A methionine on a strand of the target lies beneath both a strand and a helix of the starting binder. The target is a UBP-type domain-containing protein from Spirurina, possibly just one domain of it, and the binder is an 88-residue minibinder. All structures and binding effects are computed, not measured.

Target sequence: MLATTSRFPDNHLAMHTVVPLPECPHLSEVREVPPEGVNAQAHCSECGSALEQWVCLTCYQVNCSRYIEGHAVHHQIRTRHPMVLSLSDFSVWCYQCESYVHNEILFPAKNSAHISKFGVPAMEARTVLGSPGE

Starting binder: QEYLKLPEKYSRFIFEIIDKKKKRIRRATVEIEGGRLQILPKAAYDENGKYLDKEEELTEEEIEKIIEIVRDALENGKPDRRIYFFPP

This is the structural model for those sequences.
């Protein structure tokens, strides 16, 4: 422990990899995507920041991360809504499990955000042959 | 991609990429399905954790290292889980 050896190579580039949990008890708090969809260009509803936005998967309010003004974590504390989706890379974080999560229940929200950001469906929805993104 | 065989089964990995030369850390998600790979870089932070307001493309070197790590994890087991560097 005290003499831990870094797994990073001696070159200038090192990487740390995490595999999201396949399940989480809080997936039951995920609600249907609103009819208007997820807007990947939305600004923080509290401060208006365009930087590093996360959308709540229970009420779909968009707020910035703790590295901007922390309104997403404030929203979680106030509402106890546990799960947020990144509008940048579509990772899903559960504040209560303190972990990233990926599960099929999350796909509609991820797909809505992906279409909004890139104009094509997320990889899970696309067929490899005969249907190049929409 | 063409020079590497990717699994057909859906896989997702989250990378925290430390670039000591540029003095920044990036987080990117890698998705793989049907032999295709998509990389979604999200954010960059300086060495003190300050947000750098950029979504920059990964370099060829970064992509190659990601592919090597993914292949190793798929062949030899999942990566070690540790404290996440940048919880939102």
């Amino acid at each position: 422990m005290l003499a831990t050896t870094s797994r990073f190579p001696d070159n200038h580039l090192a990487m740390h990899t995490v595999v999201p949990l396949p399940e989480c008890p809080h997936l039951s708090e995920v609600r249907e995507v609103p009819p208007e969809g997820v807007n990947a260009q939305a600004h923080c509803s509290e401060c208006g920041s365009a930087l590093e936005q996360w959308v709540c998967l229970t009420c779909y309010q968009v707020n910035c991360s703790r590295y901007i003004e922390g309104h997403a974590v404030h929203h979680q504390i106030r509402t106890r809504h546990p799960m947020v989706l990144s509008l940048s890379d579509f990772s899903v974080w559960c504040y209560q499990c303190e972990s990233y999560v990926h599960n099929e229940i999350l796909f509609p929200a991820k797909n809505s955000a992906h279409i909004s950001k890139f104009g094509v469906p997320a990889m899970e929805a696309r067929t490899v042959l005969g249907s190049p993104g929409e | 991609q063409e020079y590497l065989k990717l699994p057909e089964k859906y896989s997702r990995f989250i990378f925290e990429i430390i670039d000591k030369k540029k003095k920044r850390i990036r987080r990117a998600t890698v998705e793989i399905e049907g032999g295709r790979l998509q990389i979604l870089p999200k954010a960059a932070y300086d060495e003190n954790g300050k947000y750098l307001d950029k979504e920059e493309e990964l370099t060829e070197e970064e992509i190659e290292k990601i592919i090597e790590i993914v292949r190793d994890a798929l062949e030899n087991g999942k990566p070690d889980r540790r404290i996440y560097f940048f919880p939102p």

Each variant is compared with the template, the best design so far. Mutations are all in the binder, and three-letter residue names refer to the target unless marked otherwise.

## Variant 1

Alanine 28 to histidine and glutamate 31 to leucine alter the second strand. The alanine has no steady contact, and the glutamate lies near like-charged Glu124. For this binder, the pair is predicted to hinder binding. No reliable pose emerges to explain why.

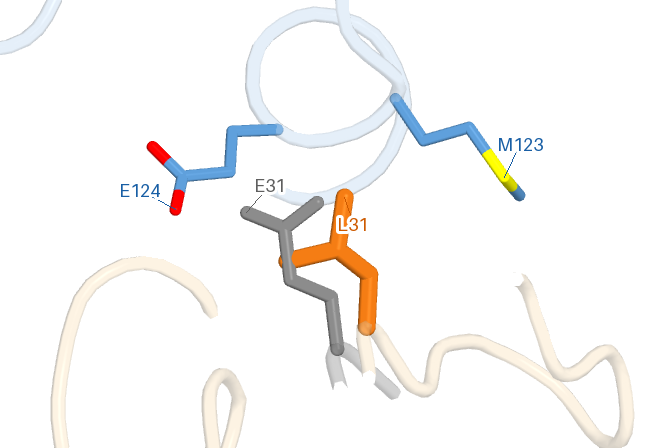
Glutamate 31 to leucine near Met123 and Glu124, with the old side chain gray, the new one orange and target residues blue. Here and below, any dashes link polar atoms that lie close in one sampled model; only those that persist from model to model count as bonds in the text.

## Variant 2

Arginine 12 to aspartate changes a first-strand residue resting on Pro20, near like-charged Lys110. Isoleucine 83 to leucine changes a loop residue without steady contact. In a word, the predicted effect is neutral. The aspartate forms a salt bridge with Lys110, but hydrogen bonds elsewhere to Tyr100 and Asp89 disappear, perhaps offsetting it.

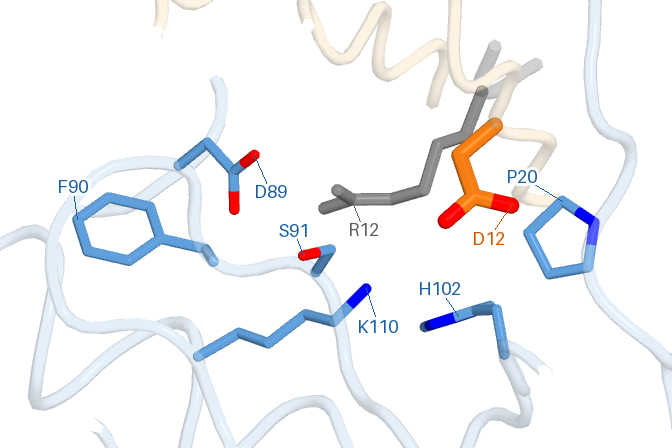
Arginine 12 to aspartate, with Pro20, His102 and Lys110.

## Variant 3

Phenylalanine 15 to aspartate removes a first-strand ring lying on Met15 and Thr17, while lysine 21 to leucine alters a loop contact with His12. The prediction is greatly reduced binding. The pose is uncertain, though a charge against methionine is plausibly costly.

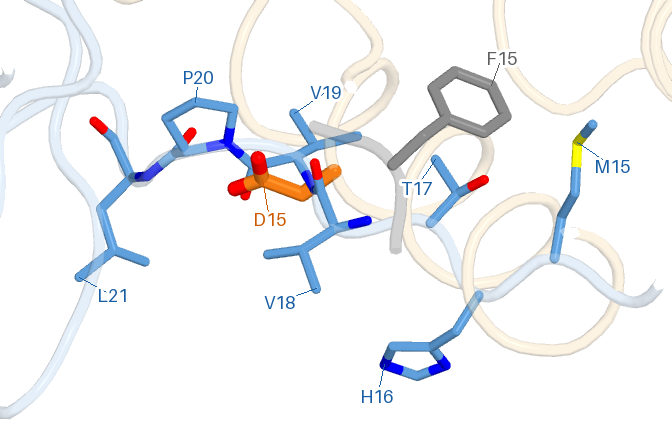
Phenylalanine 15 to aspartate, overlaid on the template's pose beside Met15 and Thr17.

## Variant 4

Glutamate 31 to leucine, near Glu124, now accompanies glycine 49 to methionine, in a loop that grazes Tyr67. These mutations are predicted to hinder binding, and again no dependable pose forms. Suspicion falls on the recurring leucine, although it is never tested alone.

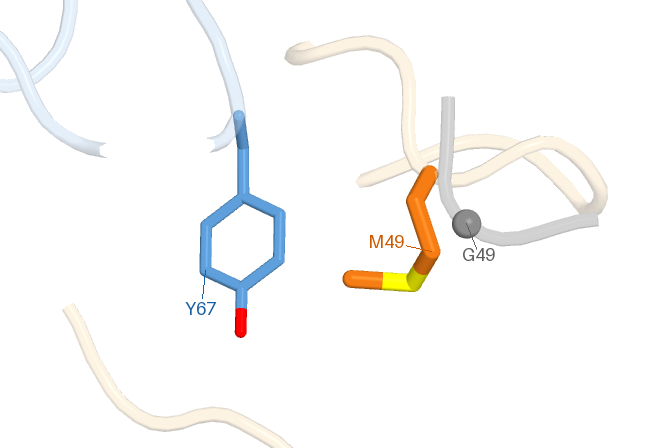
Glycine 49 to methionine, beside Tyr67.

## Variant 5

Phenylalanine 15 to aspartate is paired with glutamate 62 to methionine, in the helix. Both original residues touch Met15. The computed verdict is much worse. The complex cannot be modelled confidently, and the aspartate shared with variant 3 is the likeliest cause.

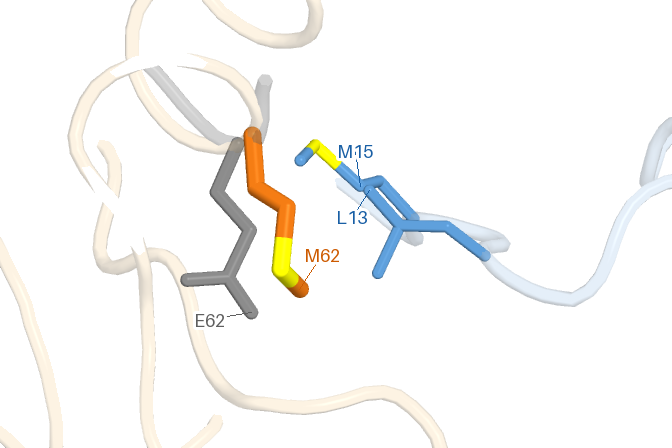
Glutamate 62 to methionine, overlaid on the template's pose near Leu13 and Met15.

## Variant 6

Arginine 12 to glutamate, alone, reverses the charge beside Pro20 and Lys110. The prediction is enhanced binding, and this becomes the template. Glutamate keeps the Pro20 contact and bridges to Lys110, probably turning repulsion into attraction. Aspartate makes that bridge too, so its shorter reach or its companion mutation may explain variant 2.

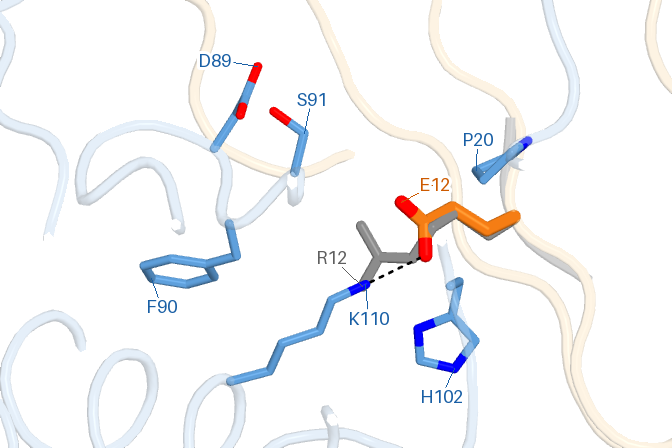
Arginine 12 to glutamate, with Pro20, His102 and Lys110.

## Variant 7

Glutamate 16 to leucine and isoleucine 17 to leucine affect first-strand residues that respectively pair backbones with His16 and lean on Met15. The combination is predicted to be binding-neutral. Both contacts survive, as expected for a main-chain bond and a conservative hydrophobic swap.

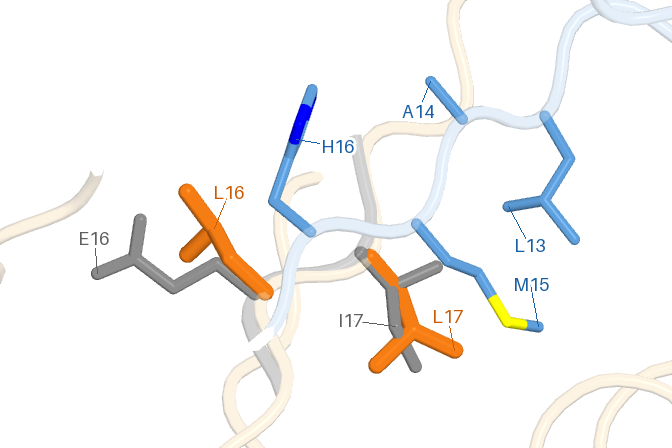
Glutamate 16 to leucine and isoleucine 17 to leucine, along Leu13 to His16.

## Variant 8

Lysine 65 to alanine shortens a helix side chain lying against Met15. Put in a word, the prediction is worse. Alanine still touches Met15 but presumably covers less of it.

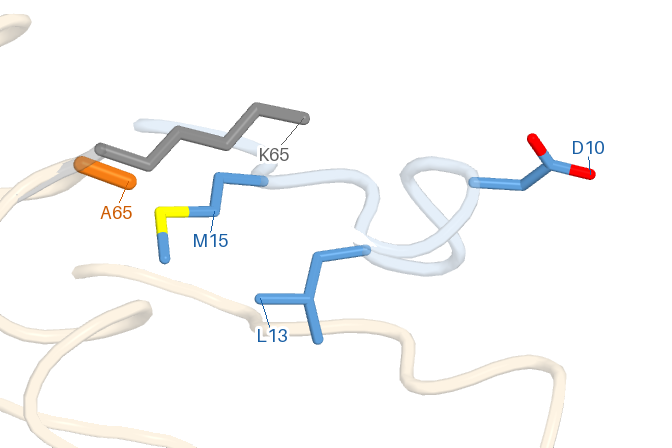
Lysine 65 to alanine, near Leu13 and Met15.

## Variant 9

Isoleucine 14 to valine trims a first-strand residue that pairs with Val18 and touches Pro20 and Tyr100. In the loops, aspartate 53 to threonine changes a contact with Leu51, and arginine 81 to asparagine replaces a residue that touches Leu21 and bonds to the Val19 and Pro20 backbone.

Modelling indicates enhanced binding, and all three are carried forward. Valine retains Val18 and Tyr100 and adds a backbone hydrogen bond to Thr17, while both loop positions largely disengage. Closer strand pairing may contribute, but no mutation can be credited individually.

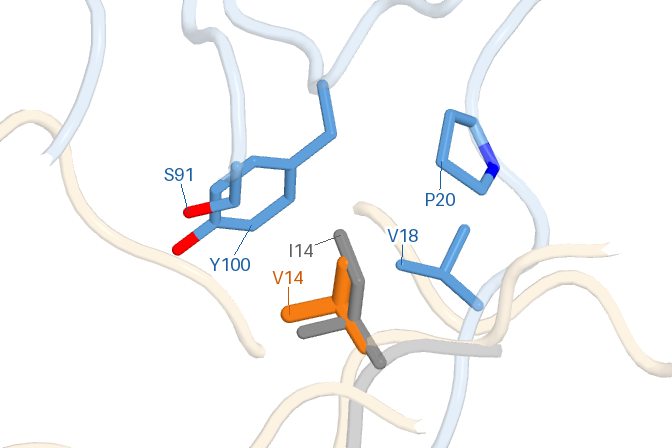
Isoleucine 14 to valine, among Val18, Pro20 and Tyr100.

## Variant 10

Lysine 21 to arginine, at the His12 contact, joins lysine 65 to methionine, where the lysine covers Met15 and hydrogen-bonds to the Leu13 backbone. The pair is binding-neutral in the model. Arginine gains a salt bridge with Asp10, while methionine packs against Leu13 and Met15 without the hydrogen bond. These effects may cancel.

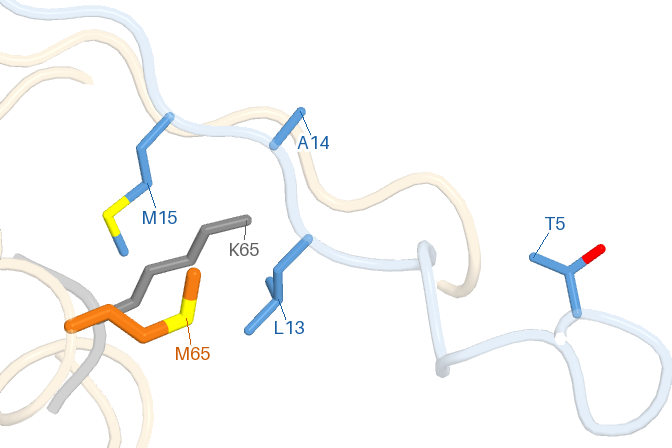
Lysine 65 to methionine, beside Leu13 and Met15.

## Variant 11

Alanine 43 to valine and lysine 78 to tryptophan change loop residues lacking steady contacts. Tyrosine 84 to glutamine removes a loop ring from His16. Overall, the prediction is far worse. Tryptophan reaches Thr17 and Val19, glutamine meets Trp93 and Tyr100, and valine brushes Glu52 and Ser88. Losing the ring may matter, but the causes are inseparable.

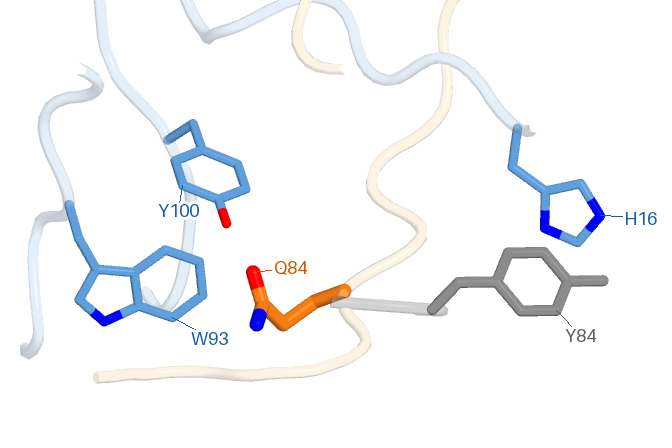
Tyrosine 84 to glutamine, with His16, Trp93 and Tyr100.

## Variant 12

Arginine 71 to glutamate reverses a helix charge with no steady target contact. The model finds essentially no effect on binding. Glutamate also finds no partner, which probably explains the indifference.

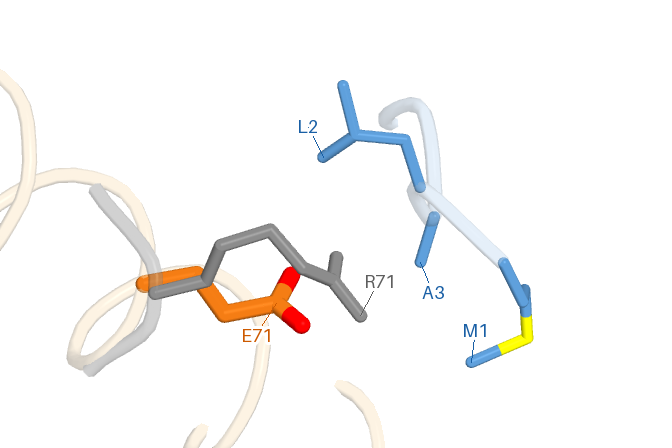
Arginine 71 to glutamate, with Met1, Leu2 and Ala3.

## Variant 13

Glutamate 62 to aspartate and lysine 65 to arginine alter the helix face over Leu13 and Met15, and proline 79 to alanine changes a loop residue skimming Val19. Together they are predicted to hinder binding severely. Arginine keeps the backbone bond and reaches Phe8, and alanine touches Val19, but positions 61 and 62 both lose Leu13. A poorer helix fit is one possible cause.

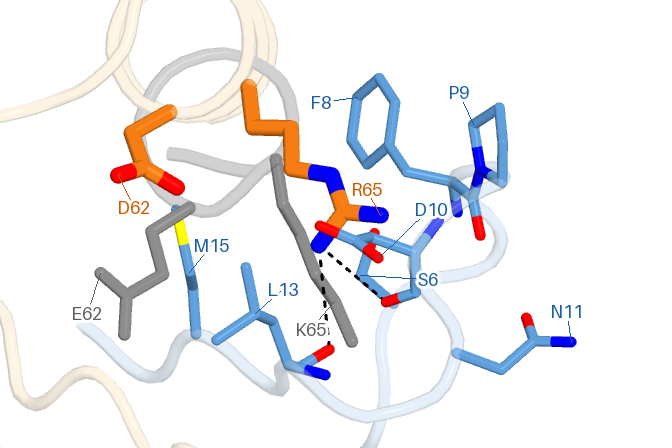
Lysine 65 to arginine and glutamate 62 to aspartate, near Phe8, Leu13 and Met15.

## Variant 14

Glutamate 16 to lysine changes the backbone partner of His16, and glutamate 31 to aspartate shortens a residue currently without steady contact. The computed result, in short, is neutral. The backbone bond persists regardless of charge, and position 31 stays acidic and unengaged.

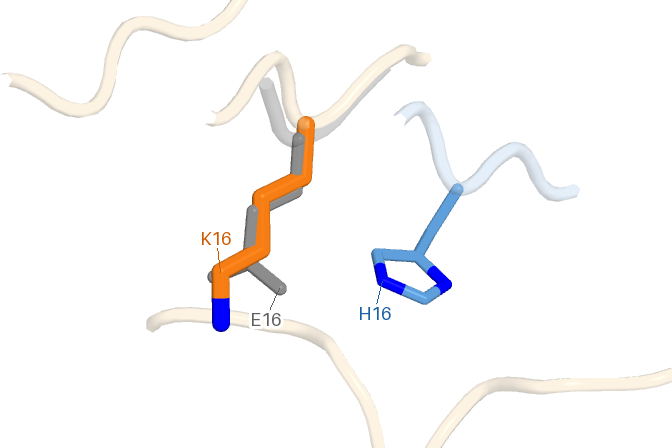
Glutamate 16 to lysine, beside His16.

## Variant 15

Leucine 40 to asparagine replaces a third-strand residue in only glancing contact with Asp89 and Phe90. Arginine 71 to isoleucine changes the unengaged helix position. The prediction is enhanced binding, and both enter the template. Asparagine settles against Asp89 and Phe90, while isoleucine stays unengaged. The binder's Glu31 gains a hydrogen bond to His114, and its Lys42 a salt bridge with Glu52. A polar amide may suit the neighbouring carboxylate better than leucine, though neither mutation is isolated.

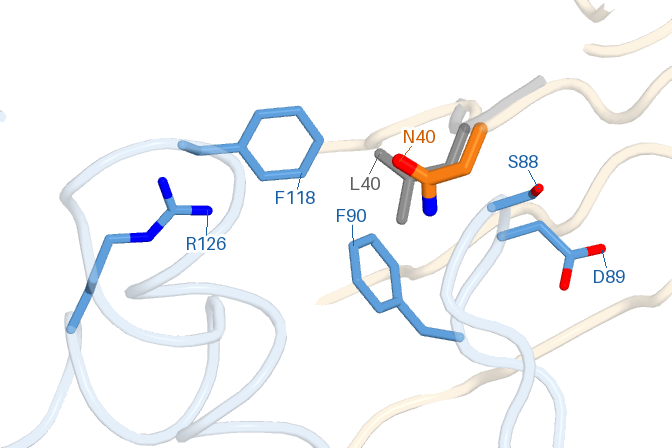
Leucine 40 to asparagine, with Asp89 and Phe90.

## Variant 16

Glutamate 31 to histidine replaces the partner of His114. Alanine 43 to proline and arginine 82 to serine change loop residues whose backbones bond to Glu52 and His16, respectively. This set is predicted to hinder binding greatly. All those hydrogen bonds vanish, plausibly explaining the loss. Proline has no amide hydrogen to donate, and the histidine merely grazes Met123.

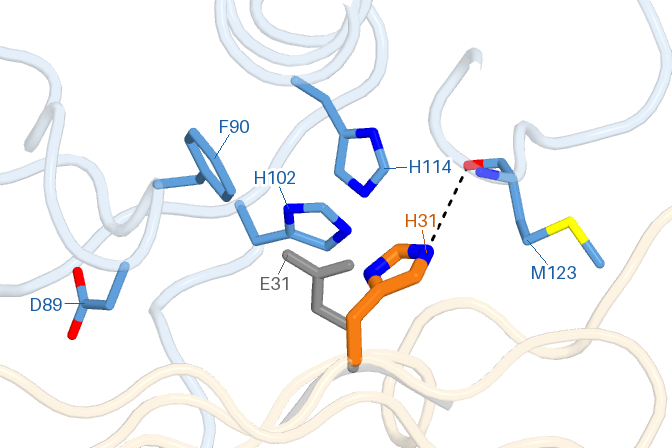
Glutamate 31 to histidine, near His114 and Met123.

## Variant 17

Phenylalanine 13 to tyrosine, over Thr17 and Val19, accompanies glutamate 16 to phenylalanine, against His16. The modelled verdict is much worse. Tyrosine keeps its contacts and the new phenylalanine reaches Val18 and Tyr100, but the binder shifts, losing its bond to His114 and the packing at position 40. Since leucine and lysine are tolerated at position 16, the ring's bulk or the tyrosine hydroxyl may be responsible.

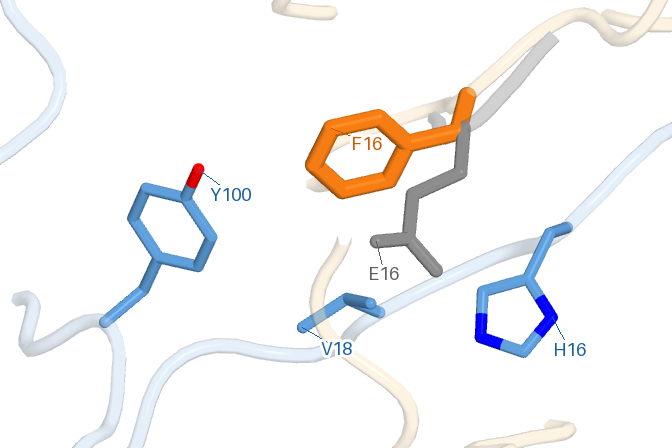
Glutamate 16 to phenylalanine, with His16, Val18 and Tyr100.

## Variant 18

Lysine 65 to methionine, now alone, replaces the side chain that covers Met15 and bonds to the Leu13 backbone. The prediction is reduced binding. Methionine touches Phe8, Leu13 and Met15 but cannot make the hydrogen bond, and a loop's backbone pairing with Val19 also lapses. Added hydrophobic contact apparently does not compensate, and arginine 21 may have masked this cost in variant 10.

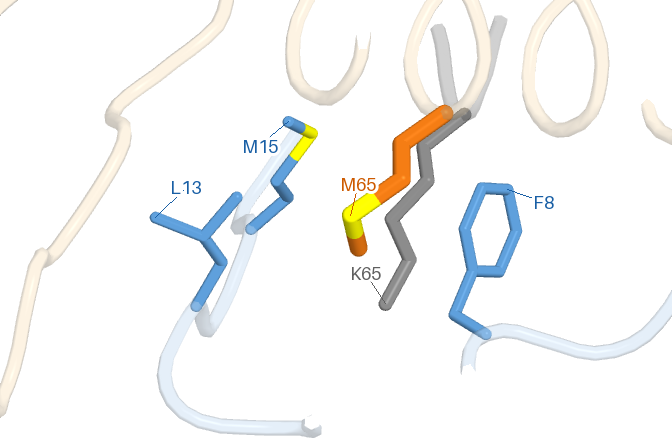
Lysine 65 to methionine, among Phe8, Leu13 and Met15.

## The final design and what the target favors

The best design is variant 15, predicted to bind far better than the start, with a confidently modelled interface. It carries Glu12, Val14, Asn40, Thr53, Ile71 and Asn81, all binder residues.

Final binder: QEYLKLPEKYSEFVFEIIDKKKKRIRRATVEIEGGRLQINPKAAYDENGKYLTKEEELTEEEIEKIIEIVIDALENGKPDNRIYFFPP

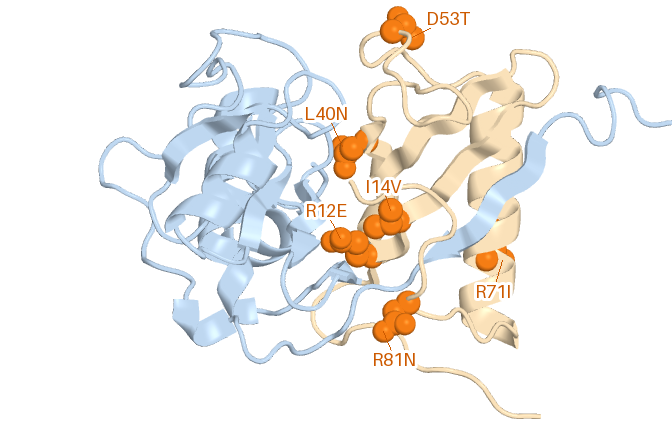
The final complex, with the target pale blue, the binder pale orange and mutated side chains as orange spheres.

The predictions favor a binder strand whose backbone pairs with His12, Ala14, His16 and Val18. Met15 is best covered by hydrophobic side chains, here the binder's Phe15, Ile17, Ile66 and Ile69, with lysine at position 65 also bonding to Leu13. The clearest single gain is glutamate at position 12, facing Lys110.

On less direct evidence, the models favor valine at position 14 beside Tyr100, an acid at 31 near His114, asparagine at 40 beside Asp89, a backbone free to bond to Glu52 at 43, and tyrosine at 84 on His16. Position 71 is permissive, and position 16 accepts flexible side chains of either charge.

The predictions disfavor a positive charge facing Lys110 and alanine or methionine at position 65. Combined mutations also warn against aspartate at 15, leucine at 31 and added aromatic bulk along the paired strand, even where it creates new contacts.